Substitutions in a minibinder against a Desulfitobacterium hafniense phage-related protein

A tryptophan on a β-strand marks the binding site of the target, a phage-related protein from Desulfitobacterium hafniense. Around it lie hydrophobic side chains and glycine-containing loops. All structures and binding outcomes here are computational estimates, and none has been measured.

Target: MFQIEFYNDAQGNSPIEDFLDKLDKKAATSKANRVRLKKIYEYLDILEKLGPIGEPYTKHLDGKIWELRPYSDRILFAGLIDGKFILLHHFVKKTNKTPRREIEKALTNLEDYIQRAKE

Starting minibinder, 93 residues: SEAMRKATTLQLENVVENLKALKADPNNKKAYKQLKSQLQFLVGQYAPDSKIKVDDYDIGKTDQVVKLLSDVFVGNGLDEYFKVFKELVKQVQ

Backbone model:
């Protein structure tokens, strides 16, 4: 199976883990958020087992940046880097096209990941 | 790295599984879509600055996928991965 790693910033915070923790708390009292959480983990399981197999699960965006597409949630990831897919950035889809600023955030996080991994 | 070799070998195995599915049924749209995405990933991973486009190859044909992955791996310090693929692709015949 492919390995998946959550990107951590210089302070040790993971945007994806923070998002999932918040969603998990909401899922305790919201069926809609439980459904979101289940679909996200289903799609992460597909990425772990099969890699980026294309729509409806994943889509290539730009260079090394791909997106995981569970319902309206989007998780931008890159890889393979040292044998891993790196989860970089989450957003909620509001348009059919991924906004450039979301891709730029993922690229910033990827650059930070690569630079600190060299140590 | 060993982790990178393991992950890339797994990707190549997954390519071969979809090639087998397309040999068994050339109209298998699921296998074709998965194969296209897998090849696009390998191009972006190992030949990001190249002019290689998956759409320029008839990927429903095994020989075309061999040519594509030769273009990606051979001469780029990645010949080991092409050797692995050539061994695996024997399973398609």

The binder presents two helices. On helix 1, M4, A7, L10 and Q11 together cover target M1, F2, L80 and G83. On helix 2, Q34 and S37 meet the target's P52–G54 loop, F41 lies against the tryptophan, W66, and Q45 reaches target L80. Each mutant is made from and compared with the incumbent, the best design so far.

F41E is predicted to bind much more weakly. The binder's phenylalanine rests among target P52, W66, G79, L80 and F85, and with glutamate there the complex cannot be modelled reliably. Burying a charge in this nonpolar pocket is probably too costly.

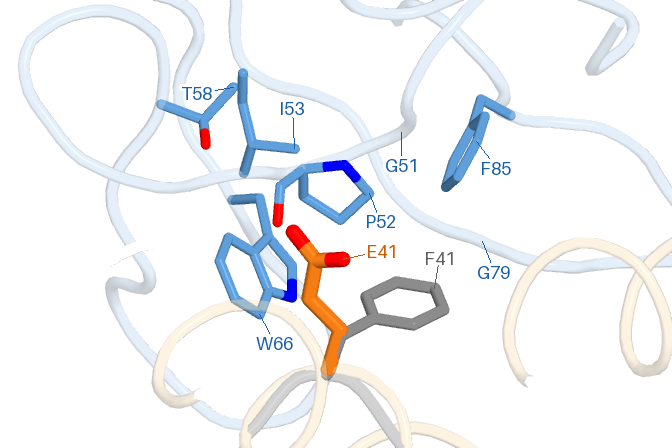
F41E is laid onto the earlier pose near target P52, W66 and F85, with the old side chain gray, the new one orange and target residues blue. Here and below, any dashes link polar atoms that lie close in one sampled model; the text counts only contacts that most of the models share.

M4Q is expected to help, and becomes the incumbent. Methionine only leans on target L80, whereas glutamine keeps that contact and hydrogen-bonds to the backbone of L80, D82 and G83. Its amide seems well matched to the exposed peptide groups of this loop.

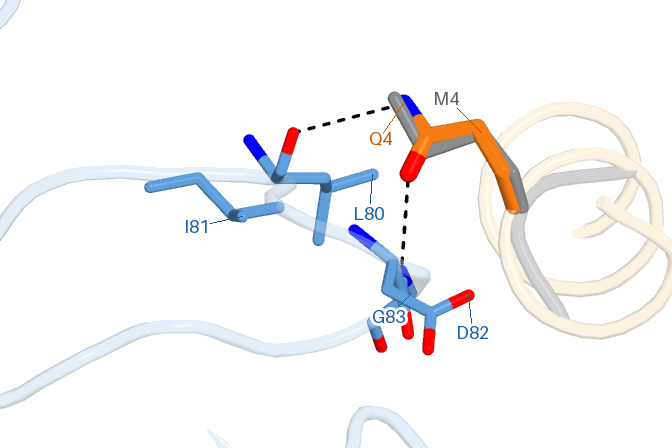
M4Q is shown beside target L80, I81, D82 and G83.

G44T with I52V is strongly favored by the calculation, and both are carried forward. On helix 2, threonine reaches target H60, where glycine had no lasting contact. Binder loop position 52 stays off the target with either residue, so T44 is the likelier contributor, though this pair does not separate them.

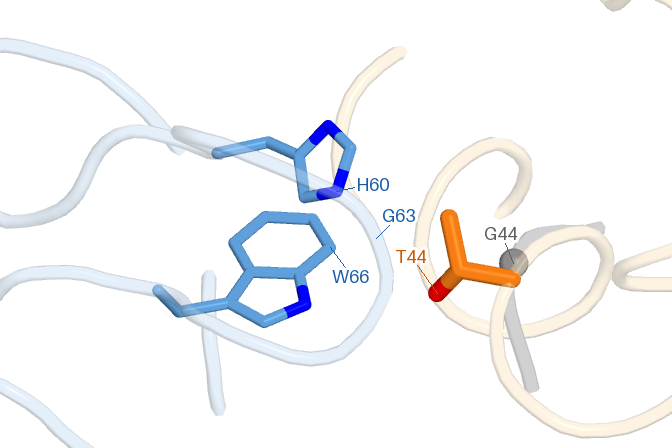
G44T is shown with target H60, G63 and W66.

For A3L, N14V and Q45N together, the predicted effect is strongly negative. In the incumbent, A3 and N14 only graze the target, while Q45 touches target L80 and bonds to its backbone. The shorter asparagine may fall short of that bond, but the mutant has no dependable pose and the blame cannot be divided.

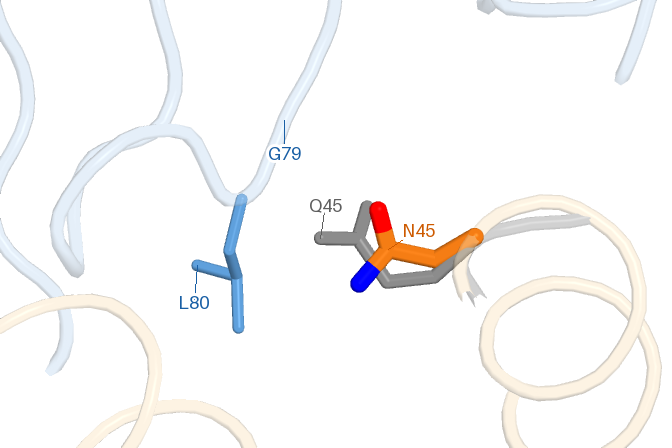
Q45N is overlaid on the earlier pose beside target G79 and L80.

Q11L is predicted to bind more tightly and joins the incumbent. Both residues lie against target F2, and nonpolar leucine is plausibly the better partner for an aromatic ring. The gain comes even though binder A7 loses its own contact with F2.

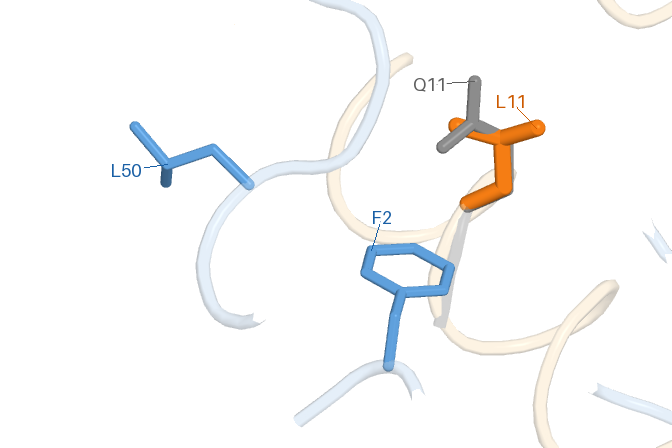
Q11L is shown with target F2 and L50.

The reversion T44G is expected to hurt. It removes the contact with target H60, and a hydrogen bond that the incumbent makes from binder K33 to the target E55 backbone also disappears. Because binder V52 remains, this mutant shows that the threonine contributes in its own right.

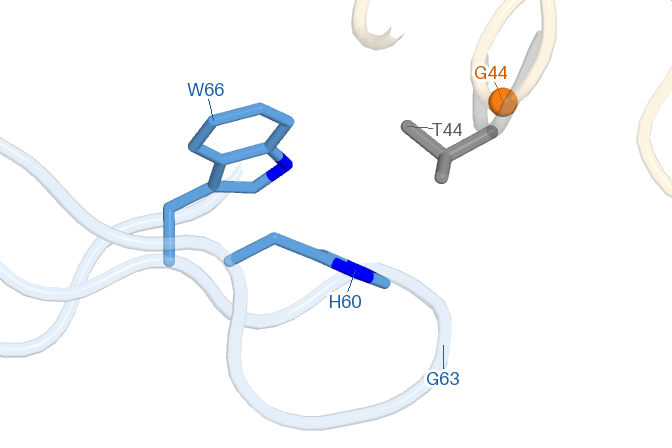
T44G is shown near target H60, G63 and W66.

Q4E with Q34R is predicted to destabilize the complex greatly. Arginine lies on target I53 just as glutamine did, but E4 gives up the backbone bonds to target L80, D82 and G83. Glutamate lacks the amide's donor hydrogens and may be repelled by D82, making it the main suspect. Elsewhere, binder A7 regains target F2 and binder K33 loses its bond.

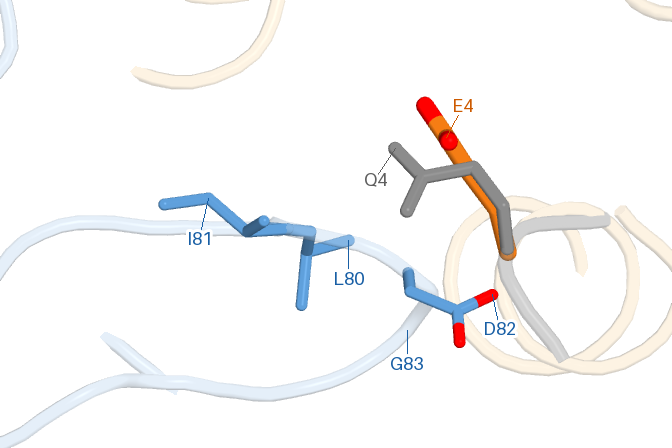
Q4E is shown beside the target's L80–G83 loop.

R5V leaves predicted binding about the same, and the incumbent stands. Neither side chain at this helix 1 position makes lasting contact with the target.

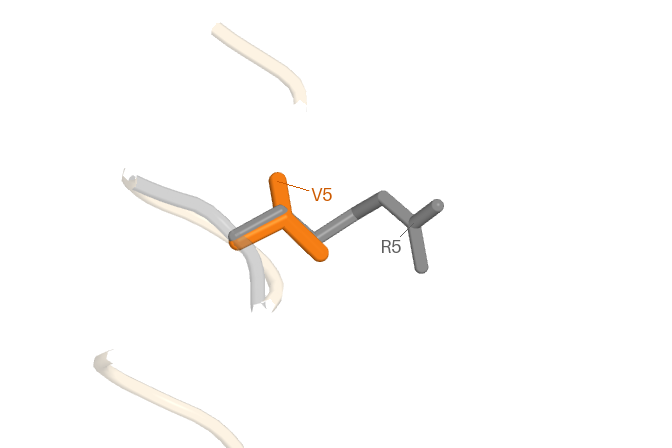
R5V is shown with no target residue close enough to draw.

The calculation strongly disfavors L10F with Q45R. The incumbent's L10 covers target M1 and F2 and its Q45 engages target L80, but the mutant finds no convincing placement. Either larger side chain might crowd its site.

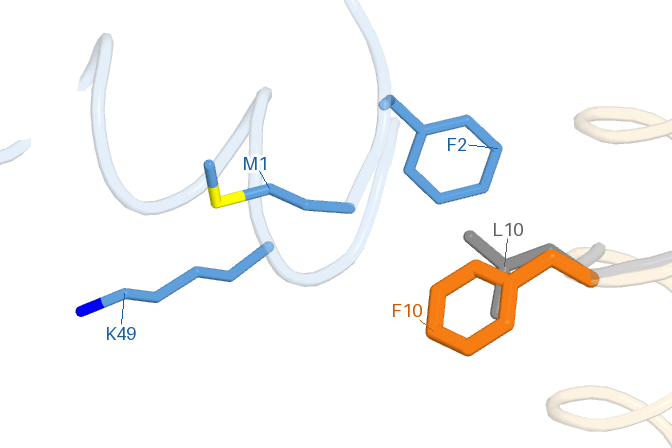
L10F is superimposed on the earlier pose near target M1, F2 and K49.

L10E alone has an essentially neutral predicted effect and is not kept. Glutamate preserves leucine's contacts with target M1 and F2 and adds a hydrogen bond to the M1 backbone. That bond may offset the loss of hydrophobic surface.

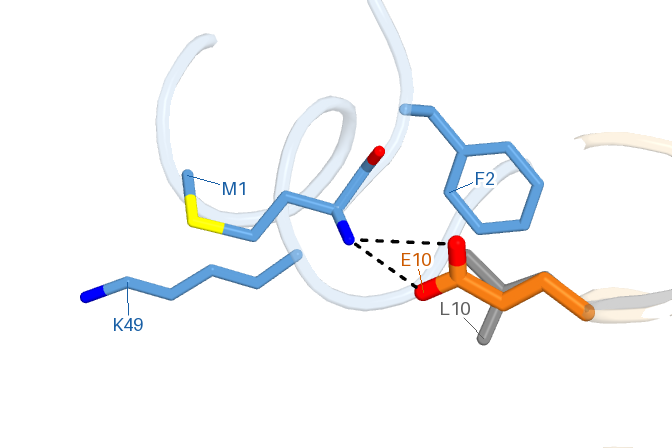
L10E is shown with target M1, F2 and K49.

S1A with L10V is predicted to bind more weakly. At the binder's N-terminus, alanine lacks the hydroxyl of serine, and the hydrogen bond to target D82 goes. The shorter valine still touches target F2 but no longer M1, and binder K33 lets go of target E55. Any of these losses could matter.

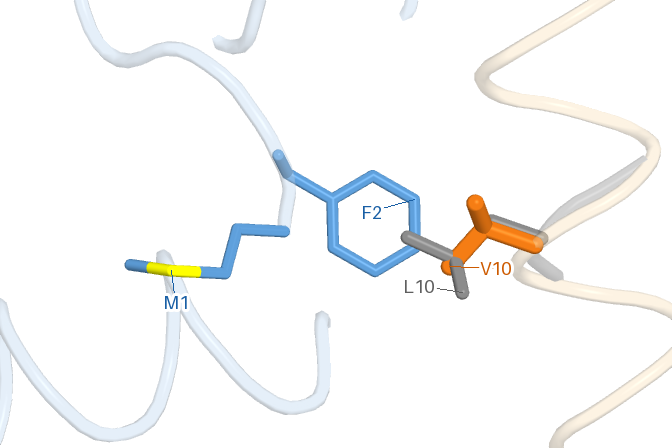
L10V is shown beside target M1 and F2.

Together, L10Q, S37H and F41Y are expected to hurt a great deal. Q10 loses target M1, and H37 loses serine's bonds to the target P52 and G54 backbone. Y41 stays in the pocket and bonds to the backbone of target G79 and L80. Nearby packing shifts too: binder L11 and T44 gain target L80 and W66 respectively, while binder Q34 and Q45 slip off I53 and L80. The new contacts apparently do not repay the losses, though tyrosine's own effect is unresolved.

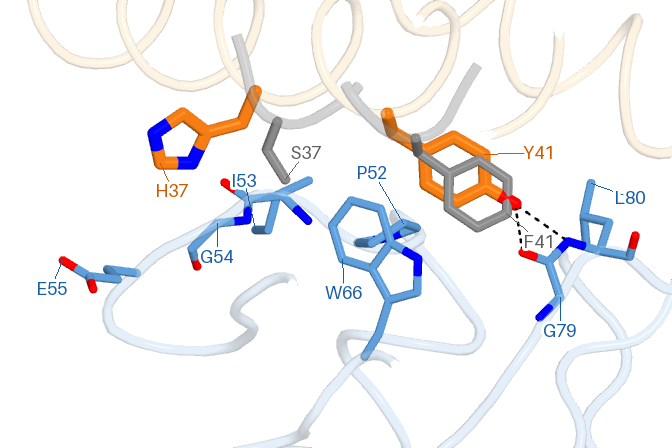
F41Y and S37H are shown with target P52, G54, W66, G79 and L80.

S37Y with T44Y has a large negative predicted effect. Y44 keeps target H60 and adds W66, while Y37 lies on target I53 and G54 without serine's backbone bonds. Bulk at position 37 is again a plausible cause, but Y44 may share the responsibility.

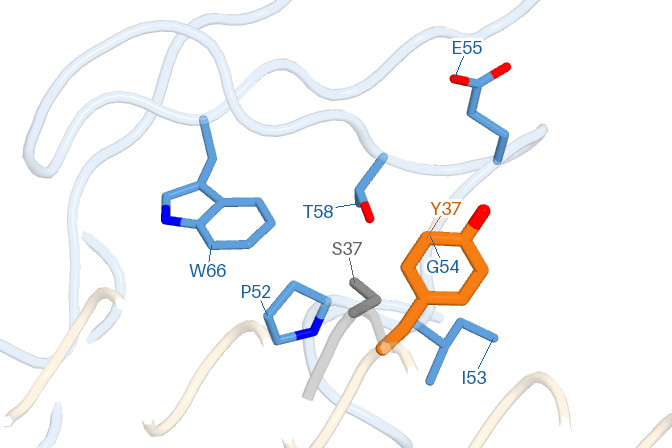
S37Y is shown near target P52, I53, G54 and W66.

L11K is predicted to destabilize the complex severely. Leucine's contact with target F2 gives way to a model with no trustworthy binding arrangement. With leucine preferred to glutamine and lysine far behind leucine, this spot appears to reward a nonpolar side chain and resist a buried charge.

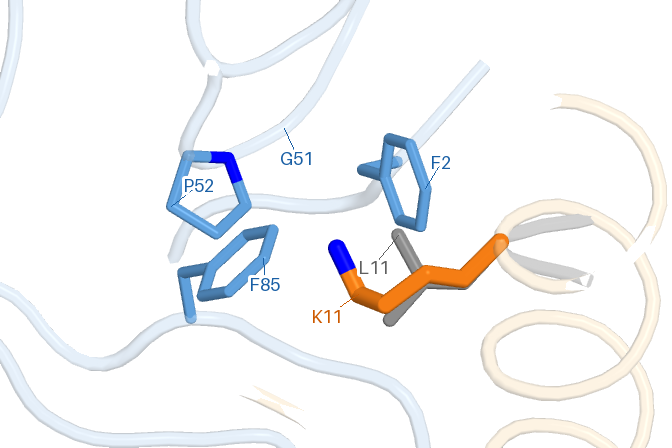
L11K is placed on the earlier pose among target F2, G51, P52 and F85.

A3Y with Q4E is heavily disfavored by the calculation. Tyrosine touches target D82, as alanine does in the incumbent, while E4 again forfeits the bonds to the target loop. Binder K33 and T44 also lose target E55 and H60, although binder A7 recovers F2. Both mutants carrying Q4E fare badly, which implicates it without isolating it.

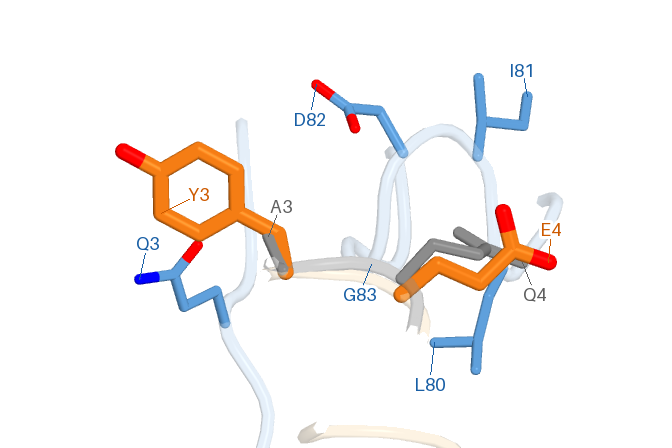
Q4E and A3Y are shown with target Q3, L80, D82 and G83.

Combining Q34V, Q40M and Q45Y is predicted to weaken binding considerably. V34 still rests on target I53, and M40 brushes target H60 and W66, where glutamine brushed only W66. Y45 retains both interactions with target L80 and adds G79. These contacts do not explain the drop.

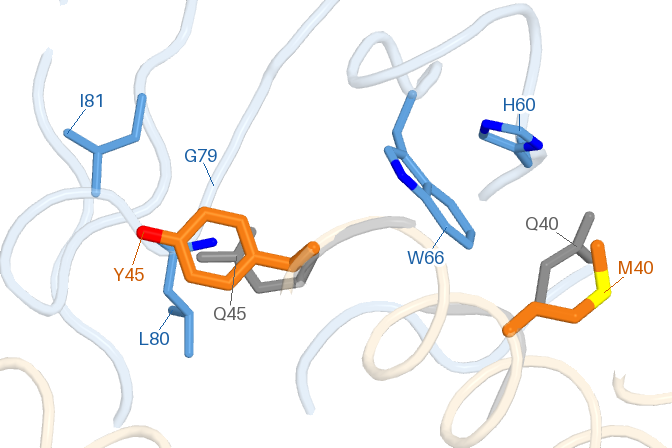
Q45Y and Q40M are shown with target H60, W66, G79 and L80.

S37K is expected to hurt substantially. Lysine touches target I53 and G54 but loses the backbone bonds to P52 and G54, and binder K33 and T44 lose their partners as well. This single substitution supports the inference that a small hydroxyl lets helix 2 sit close to the loop, whereas lysine, histidine and tyrosine are too large.

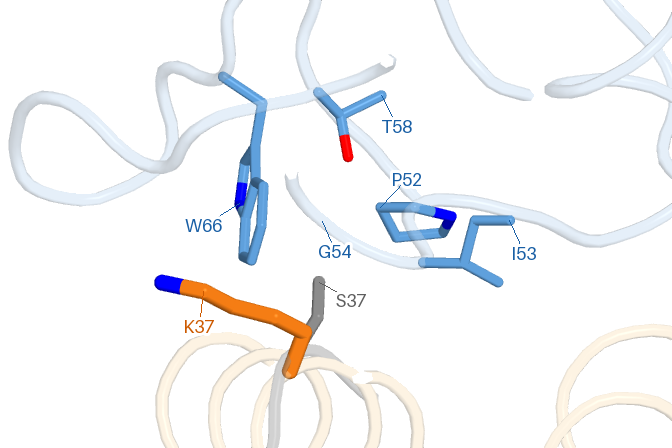
S37K is shown beside target P52, I53 and G54.

L10E, N14F and Q40M together are predicted to stabilize the complex, and this mutant becomes the incumbent. F14 settles against target F2 and L50, which asparagine only skimmed. M40 now packs against target H60 and W66, and E10 bonds to the target M1 backbone. Binder T44 gains a hydrogen bond to target W66, and binder A7 returns to F2. Binder F41 and Q45 leave target L80, with Q45 gaining a bond to the target K64 backbone. Since L10E alone was neutral, the added hydrophobic coverage from F14, M40 or both is the likely source of the gain.

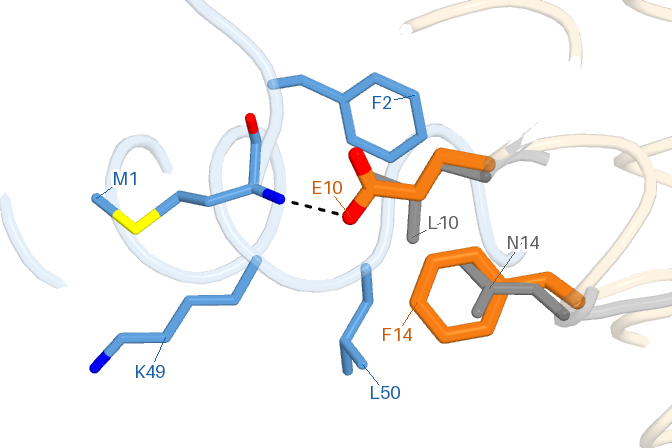
L10E and N14F are shown with target M1, F2, K49 and L50.

This incumbent is the best design overall and is predicted to bind far more tightly than the start. It carries M4Q, L10E, Q11L, N14F, Q40M, G44T and I52V.

Final design: SEAQRKATTELLEFVVENLKALKADPNNKKAYKQLKSQLMFLVTQYAPDSKVKVDDYDIGKTDQVVKLLSDVFVGNGLDEYFKVFKELVKQVQ

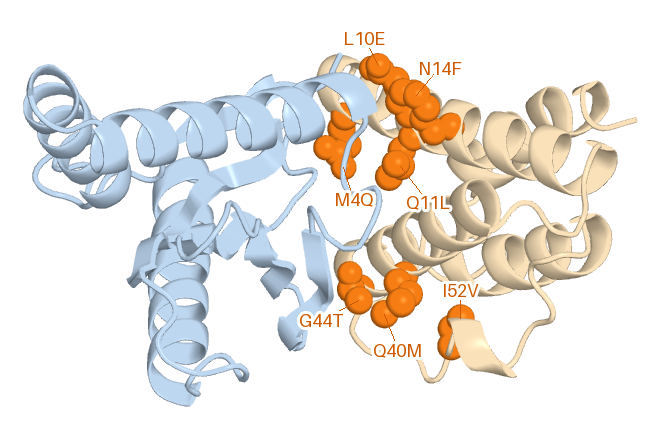
The final complex is shown with the target pale blue, the binder pale orange and side chains that differ from the start as orange spheres.

Against this target, the predictions favor hydrophobic packing flanked by neutral side chains that hydrogen-bond to loop backbone. On binder helix 2, that means phenylalanine at 41 in the target's W66 pocket, a small serine at 37 against the P52–G54 loop, and threonine at 44 beside H60. On helix 1, it means glutamine at 4 for the target's L80–G83 loop and leucine at 11 on F2. Nonpolar binder F14 and M40 are favored in combination with E10, a position that accepts leucine or glutamate about equally. Binder Q45 is worth retaining, although its replacements were only tried alongside other substitutions. The predictions argue against glutamate at 41, lysine at 11, large side chains at 37, glycine at 44 and, probably, an acid at 4 next to target D82.